# A minibinder interface on the sigma 54 modulation protein

The surface that the binder covers on the sigma 54 modulation protein of *Myxococcus xanthus* spans several strands, an adjoining loop and one face of a helix. It is largely polar and charged, with a small hydrophobic patch on one strand.

Target sequence: MNRALQITYRGMETSEALSEHIRDHAGKLEQFYDGIVGCHVVVEEPHRHKQHGRHFHVRVDVSVPGRNIVASRDPQARTGHEDAYQAVTEAFDAARRQLQHYADALNTHHG

Starting sequence of the 83-residue minibinder: SRRMLLLEIFSLLNQLMVAVKDKDSELFYYLASLYSAFDDVYEDPEAKVDKEAIIRRLEAEKNKAEGTEREIFQRLIDVVKAL

Computed backbone of the complex, before any changes:
């Protein structure tokens, strides 16, 4: 796994099982895009108390030469029975797509 | 070309998301949802976005922004209009 991976939990307790899930996804992302210098994942459960079930925000910050990429799951994609594992998966899918778009833009920019 | 406009939209959205990620959570997630909406358009030529609603929100955010962020918002508005 990438030794530059950082995981931050905000407004919730840490979870080794969730951290393992994040490390697995970070490894897959590194296989997808060569050149990742750093990866920082923020998992949070915002608390301004509403009694609507659990709500997780996952943000994936990826550093590559020339650019920082920040990706997040779409907050509107889930309601109710959301779990943090799925939120992590979706955030990493978004990060992968952003890296893909960045690579596409570099090819187009060459003229 | 439509693909080039969308790639520029993604780049501008990414720059704004990085700029606001730690200071305006609501705006950050709006921009993330906008990114997803344009990604749907990138993948499917039949997919559509509500350009009028998007431009209205971006104008409002531009008017609150200063300096480089204001310029990036304006450029994003221009590219969305051209799409």
């Amino acid at each position: 796994m990438n030794r530059a991976l950082q995981i931050t939990y905000r407004g919730m307790e840490t979870s080794e099982a969730l951290s393992e899930h994040i490390r697995d996804h970070a490894g897959k992302l590194e296989q997808f895009y060569d050149g990742i210098v750093g990866c920082h994942v923020v998992v949070e459960e915002p608390h301004r108390h509403k009694q609507h079930g659990r709500h997780f925000h996952v943000r994936v910050d990826v550093s590559v030469p020339g650019r920082n990429i920040v990706a997040s799951r779409d907050p509107q994609a889930r309601t109710g029975h959301e779990d943090a594992y799925q939120a992590v998966t979706e955030a990493f899918d978004a990060a992968r797509r952003q890296l893909q778009h960045y690579a596409d833009a570099l090819n187009t920019h060459h003229g | 070309s439509r693909r080039m406009l969308l790639l520029e939209i993604f780049s501008l959205l990414n720059q704004l998301m990085v700029a606001v990620k730690d200071k305006d959570s609501e705006l950050f997630y709006y921009l993330a949802s906008l990114y997803s909406a344009f990604d749907d358009v990138y993948e499917d030529p039949e997919a559509k976005v509500d350009k009028e609603a998007i431009i209205r929100r971006l104008e409002a955010e531009k008017n609150k922004a200063e300096g480089t962020e204001r310029e990036i918002f304006q450029r994003l508005i221009d590219v969305v209009k051209a799409l």

At the outset, the binder's helix 1 runs from the target's helix, near T108, to the hydrophobic patch at target I69 and V70. Its helix 2 returns from target H57 toward target R97 and H101. Each candidate is made from and compared with the best design so far, called the parent. All structures and binding effects described here are predicted by computation rather than measured.

## The ends and middle of helix 2

Once S25R and S36E are made, the predicted interaction with the target is strengthened. The binder's S25 has no stable partner, whereas R25 forms a salt bridge with target E44 and lies against target H57, to which it also hydrogen-bonds. S36 only grazes target D74, while E36 rests against target R73. The longer, charged side chains seem to reach partners that serine cannot, although binder E43 loses its hold on target R97. Neither replacement can take sole credit, and both are carried forward.

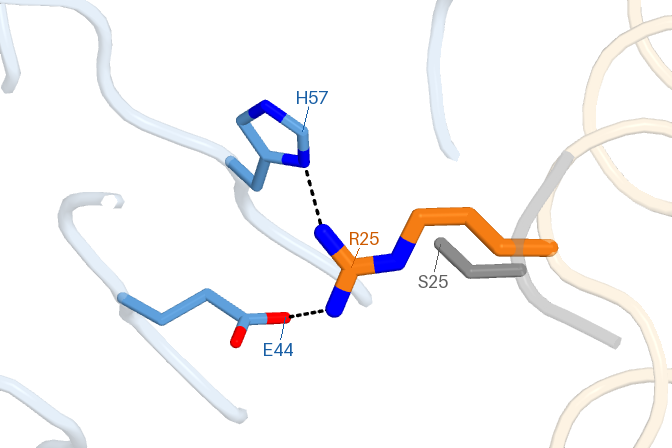
S25R beside target E44 and H57, with the old side chain in gray, the new one in orange and the target's residues in blue. Each close-up shows one of several predicted models, with close polar atoms joined by dashes; the description keeps to bonds found in a majority of the models.

The Y42E variant is set against the parent, and its predicted binding is found to be inferior. The tyrosine lies against target H101 and hydrogen-bonds to target D104. Glutamate offers only a hydrogen bond to H101, while binder D39 loses its own bond to that histidine. The likely costs are the missing aromatic surface and a negative charge brought near the target's aspartate.

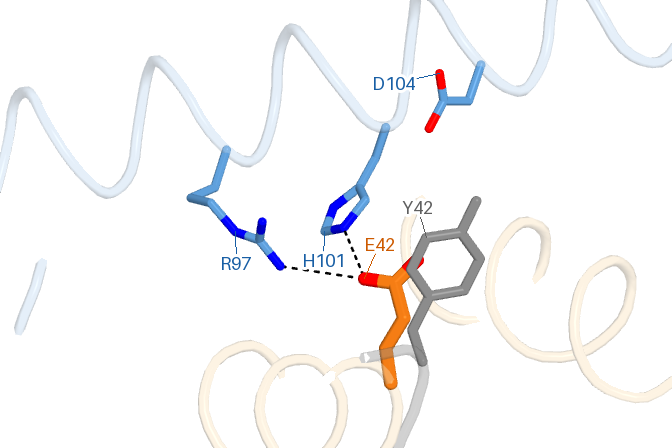
Y42E with target R97, H101 and D104.

Once R25H is introduced, the design is expected to become a weaker binder. The arginine's salt bridge to target E44 and its contacts with target H57 disappear, and histidine finds no lasting substitute. Being shorter and mostly neutral, it probably lacks both the reach and the charge that this position calls for.

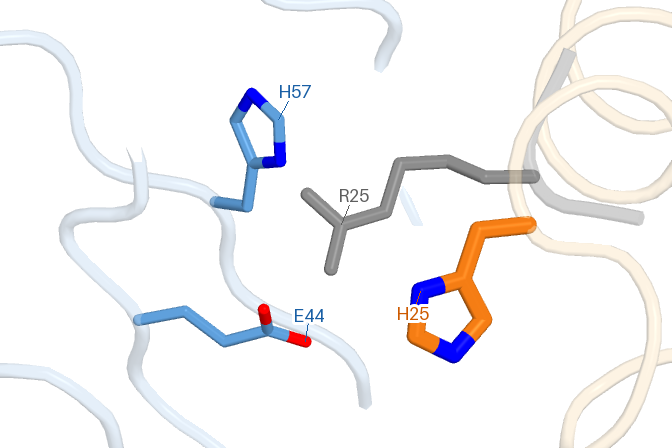
R25H with target E44 and H57.

The computed binding outcome for A32K, relative to the parent, is a large loss. The alanine, midway along helix 2, just brushes target S72, and with lysine the binder can no longer be placed reliably on the target. Crowding, or repulsion from the target's nearby arginines, is plausible, but there are no dependable new contacts to confirm either.

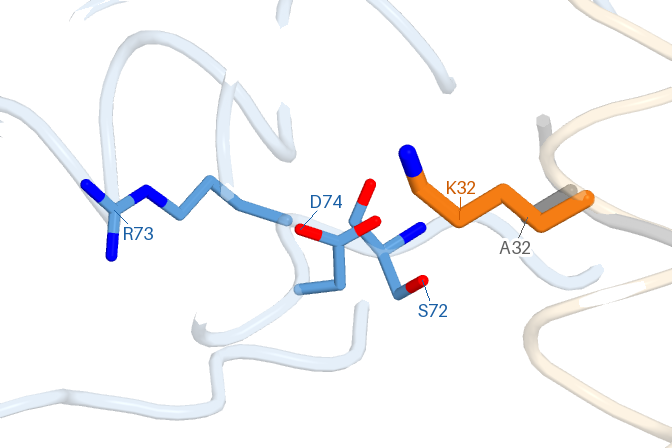
A32K with target S72, R73 and D74.

## Helix 1, the target's helix and the periphery

Once F10E and M17I are made, the modelled interaction is severely undermined. In the parent, binder F10 leans on target H101, and binder M17 lightly touches target V70 and Q98. The candidate yields no trustworthy arrangement of the complex. A charge in place of an aromatic ring could be costly, as could a rigid, branched side chain in place of flexible methionine, but the effects cannot be separated.

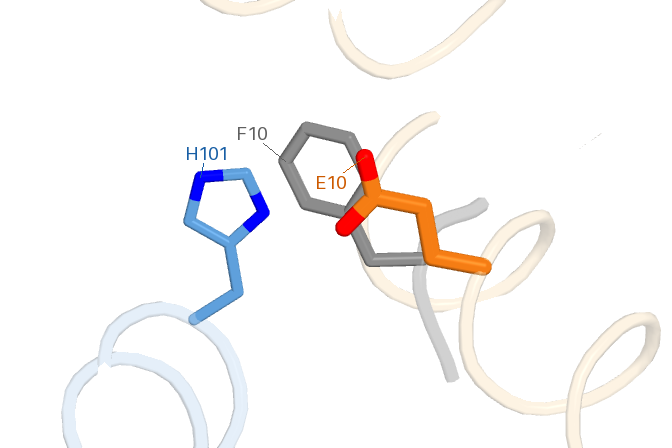
F10E with target H101.

When the E46K variant is set against the parent, its predicted binding proves superior. The position lies in a binder loop, and neither glutamate nor lysine touches the target consistently, so the contacts do not explain the result. The charge reversal might act at a distance or within the binder itself. E46K joins S25R and S36E in the parent.

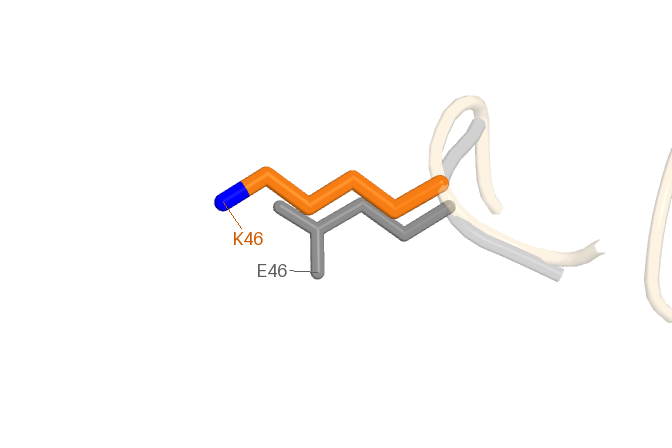
E46K, with no target residue close enough to be drawn.

Once R3K and D39H are introduced, the design is predicted to become a much weaker binder. Near the start of helix 1, lysine fails to keep the arginine's hydrogen bond to target T108. On helix 2, the aspartate's salt bridge with target R97 and hydrogen bond to target H101 give way to simple packing of histidine against R97. Either loss of polar contact could matter, and this candidate alone cannot distinguish them.

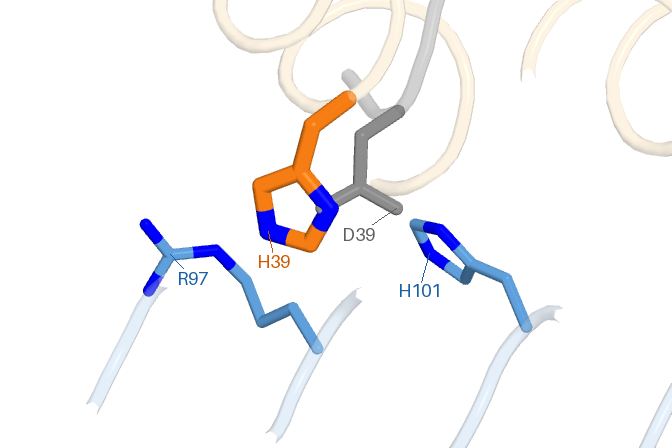
D39H with target R97 and H101.

For M4K with K21H, the modelled binding outcome against the parent is a heavy loss. Binder M4 rests on target T108, a contact that lysine does not sustain. At the other end of helix 1, H21 still meets target R59 and V70 but lacks the salt bridge that K21 makes with target D61. The neighboring bridge from binder D22 to target R59 also disappears. Disruption of this charge network is a reasonable explanation, though M4K may contribute.

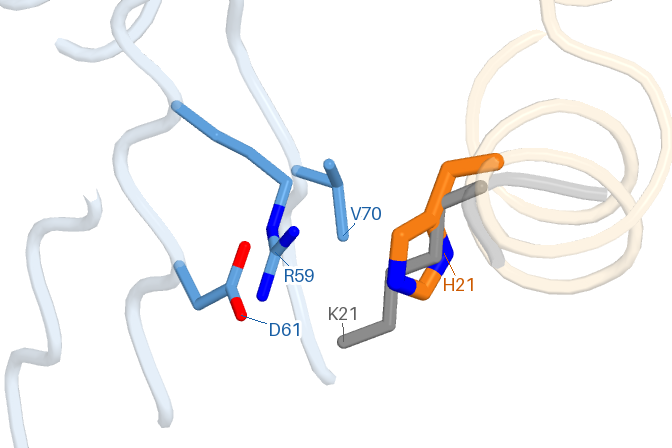
K21H with target R59, D61 and V70.

Once F10Y is made, the predicted interaction is greatly undermined. Both rings lie against target H101, and they differ only by a hydroxyl. Contacts shift elsewhere, with binder L7 leaving target A105 and binder K21 leaving target V70, but others form, and the balance does not account for so large an effect. The site may be intolerant of added polarity, a reading that also fits the candidate carrying F10E.

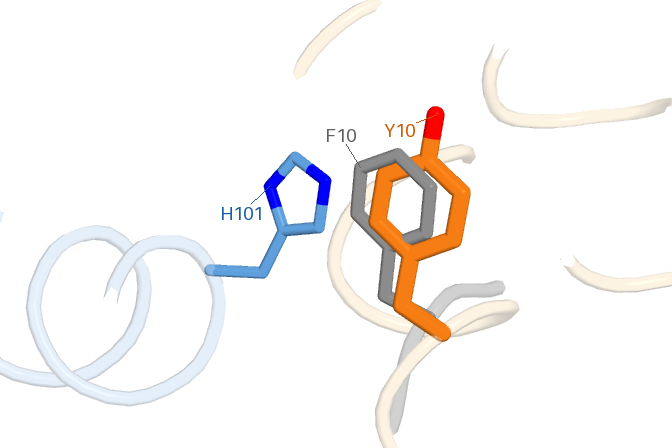
F10Y with target H101.

The R3K variant is set against the parent, and the two are about indistinguishable in computed binding. The hydrogen bond to target T108 is lost again, so it appears dispensable. By inference, D39H is the main source of the loss when the two replacements are combined, which argues for an acidic side chain facing target R97. The parent keeps R3.

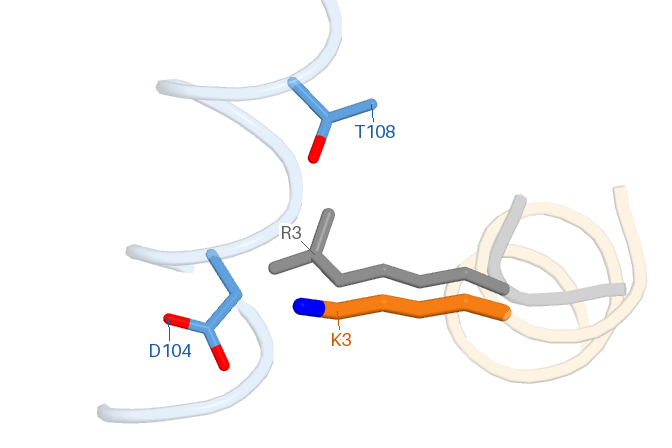
R3K with target D104 and T108.

## Between the target's strand and helix

Once N14W is introduced, the design is expected to bind far more weakly. The parent's asparagine, in the middle of helix 1, sits against target I69. Tryptophan instead touches target R67, Q98, H101 and Y102 and hydrogen-bonds to Q98, while binder V18 loses contact with target I69. The large ring may disturb how the helix sits on the strand, a cost that its new contacts apparently do not repay.

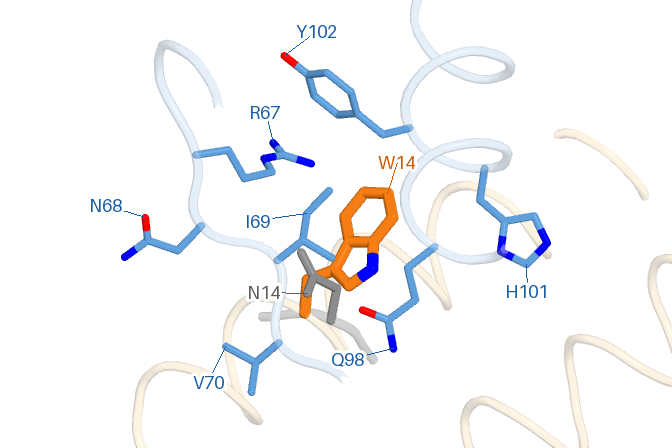
N14W with target R67, N68, I69, V70, Q98, H101 and Y102.

With the parent as the point of comparison, the predicted binding outcome for L7W is a loss. Tryptophan keeps the leucine's contacts with target D104 and A105 and extends to target T108. However, binder M4 loses its place on that threonine, and binder Y42 its hydrogen bond to target D104. The extra bulk seems to be accommodated at its neighbors' expense.

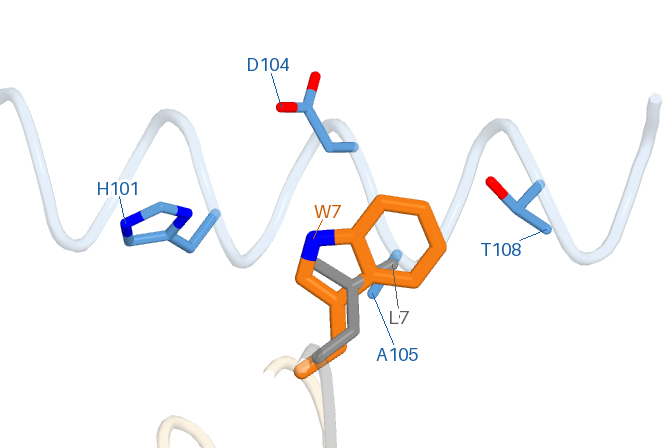
L7W with target H101, D104, A105 and T108.

Once V18L is made, the computed interaction is undermined. Valine covers the hydrophobic patch at target I69 and V70; leucine does the same and also reaches target N68. Farther along helix 1, binder L7 parts from target A105. The longer side chain might shift the helix, though the contacts give no clear cause.

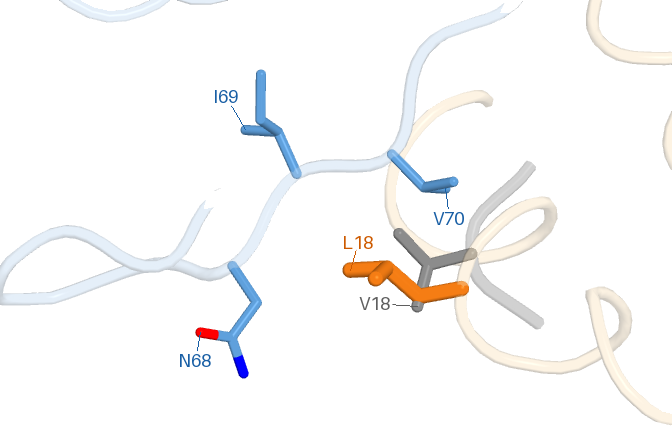
V18L with target N68, I69 and V70.

Set against the parent, the S11E variant shows inferior predicted binding. The serine's hydrogen bond to target R67 becomes a salt bridge, while packing is lost between binder L7 and target A105 and between binder Y29 and target R73. Glutamate is larger than serine and harder to strip of water, which may outweigh the benefit of pairing opposite charges.

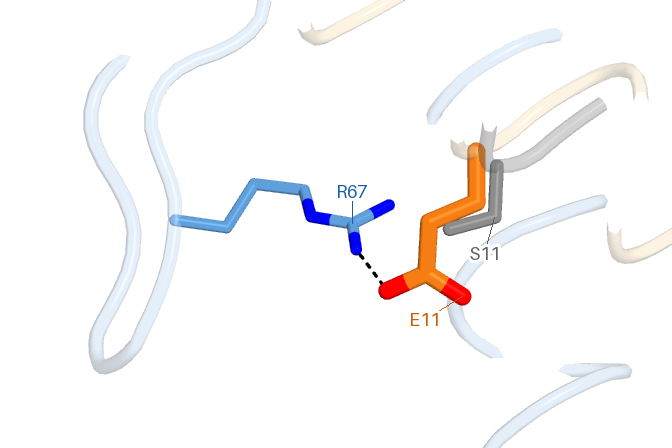
S11E with target R67.

Once N14H and E36D are introduced, the design is modelled as a far weaker binder. In the parent, N14 touches target I69 and E36 forms a salt bridge with target R73, but the candidate has no reliable bound position to compare. A ring at position 14 may fit poorly, as suspected for tryptophan, and aspartate may fall short of the arginine. Their separate shares are unknown.

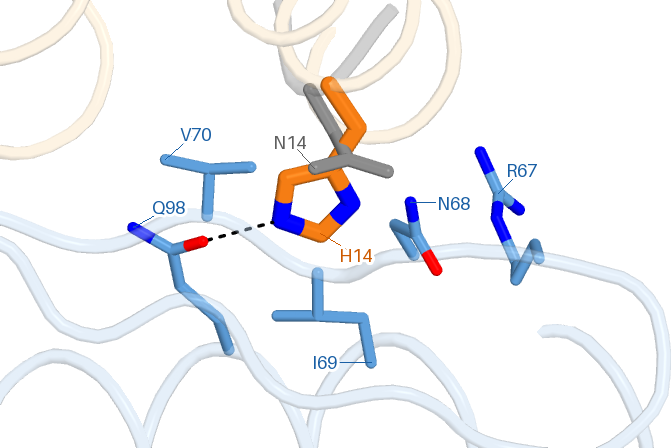
N14H with target R67, N68, I69, V70 and Q98.

The expected binding outcome for Y35I, compared with the parent, is a loss. From helix 2, the tyrosine spans target Q98 and H101, whereas isoleucine reaches only Q98. Binder V18 and K21 also give up some packing on the target's hydrophobic patch. A long, flat side chain probably covers this face of the target's helix better than a short, branched one.

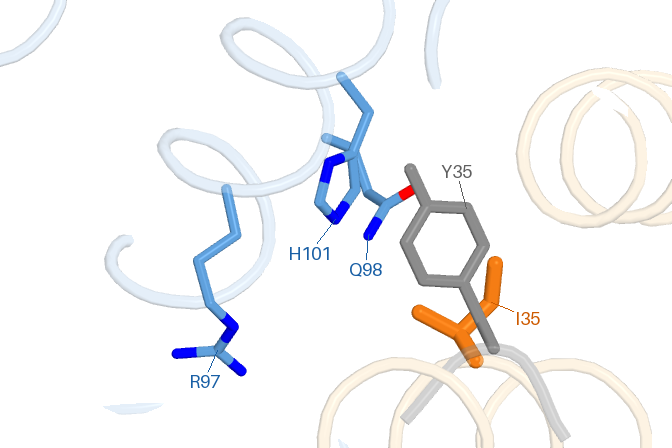
Y35I with target R97, Q98 and H101.

## The target's loop and strand, and the supporting scaffold

Once S33N is made, the predicted interaction is greatly strengthened. The serine on helix 2 has no persistent contact, but asparagine lies against D74 in the target's loop and hydrogen-bonds to it. Binder E36 also gains a salt bridge with target R97. The amide appears to supply a hydrogen-bond donor at a suitable distance from the loop, and S33N passes into the parent.

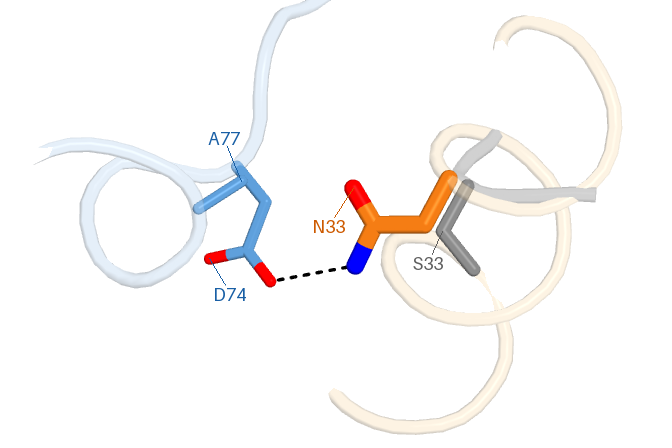
S33N with target D74 and A77.

The F73I variant is set against this parent, and its modelled binding is found to be essentially the same. The position belongs to the binder's helix 4, where neither side chain engages the target steadily. Binder N14 picks up contacts with target R67, and binder K21 with target D61, without evident benefit. The parent retains F73.

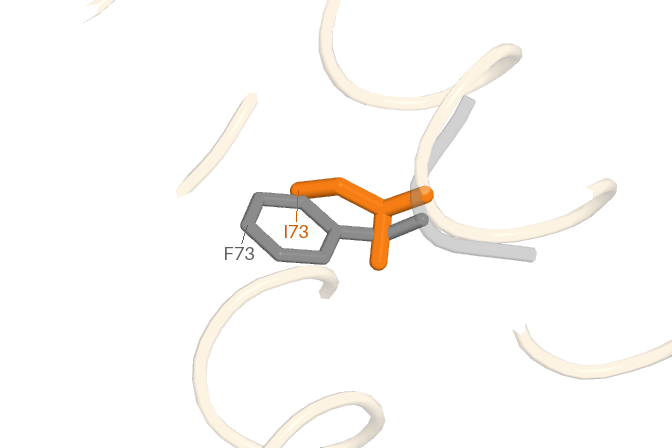
F73I in the binder, with no target residue near enough to be drawn.

Once N14F is introduced, the design is predicted to become a much weaker binder. In the parent, the asparagine touches target I69 and hydrogen-bonds to the backbone of target N68. Phenylalanine's side chain cannot make that bond, and no credible bound structure emerges. Taken with the tryptophan and histidine candidates, this suggests that the site suits a compact amide better than a ring.

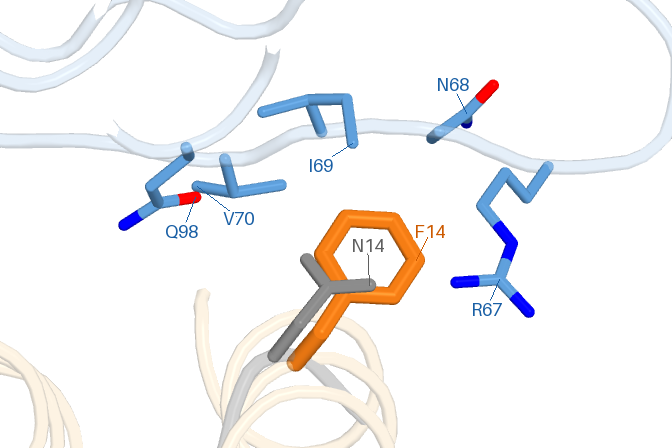
N14F with target R67, N68, I69, V70 and Q98.

## The interface as a whole

The best design overall carries S25R, S33N, S36E and E46K. Its predicted binding is far better than that of the starting design, and its interface is modelled with confidence.

Final sequence: SRRMLLLEIFSLLNQLMVAVKDKDRELFYYLANLYEAFDDVYEDPKAKVDKEAIIRRLEAEKNKAEGTEREIFQRLIDVVKAL

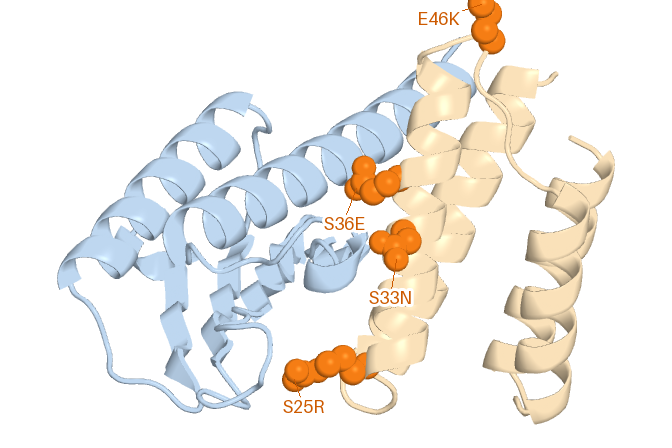
The whole final complex, with the target in pale blue, the binder in pale orange and the side chains that differ from the start as orange spheres.

Along helix 1, the predictions favor a close fit without added bulk: leucine at 7 and phenylalanine at 10 against the target's helix, serine at 11 beside target R67, asparagine at 14 against the strand backbone, and valine at 18 on target I69 and V70. They are also consistent with keeping binder K21 and D22 paired with target D61 and R59.

Along helix 2, they favor polar side chains long enough to reach a partner: arginine at 25 for target E44 and H57, asparagine at 33 for target D74 and, on less direct evidence, acidic residues at 36 and 39 for target R73 and R97. Tyrosines at 35 and 42 complete the packing around target H101. Lysine at binder position 46 is preferred for reasons the contacts leave open.

The predictions argue against rings at binder position 14, added polarity at 10, larger side chains at 7, 11 and 18, and lysine in place of the small alanine at 32. On this target, they favor extending poorly engaged positions toward nearby polar partners while leaving the established packing intact.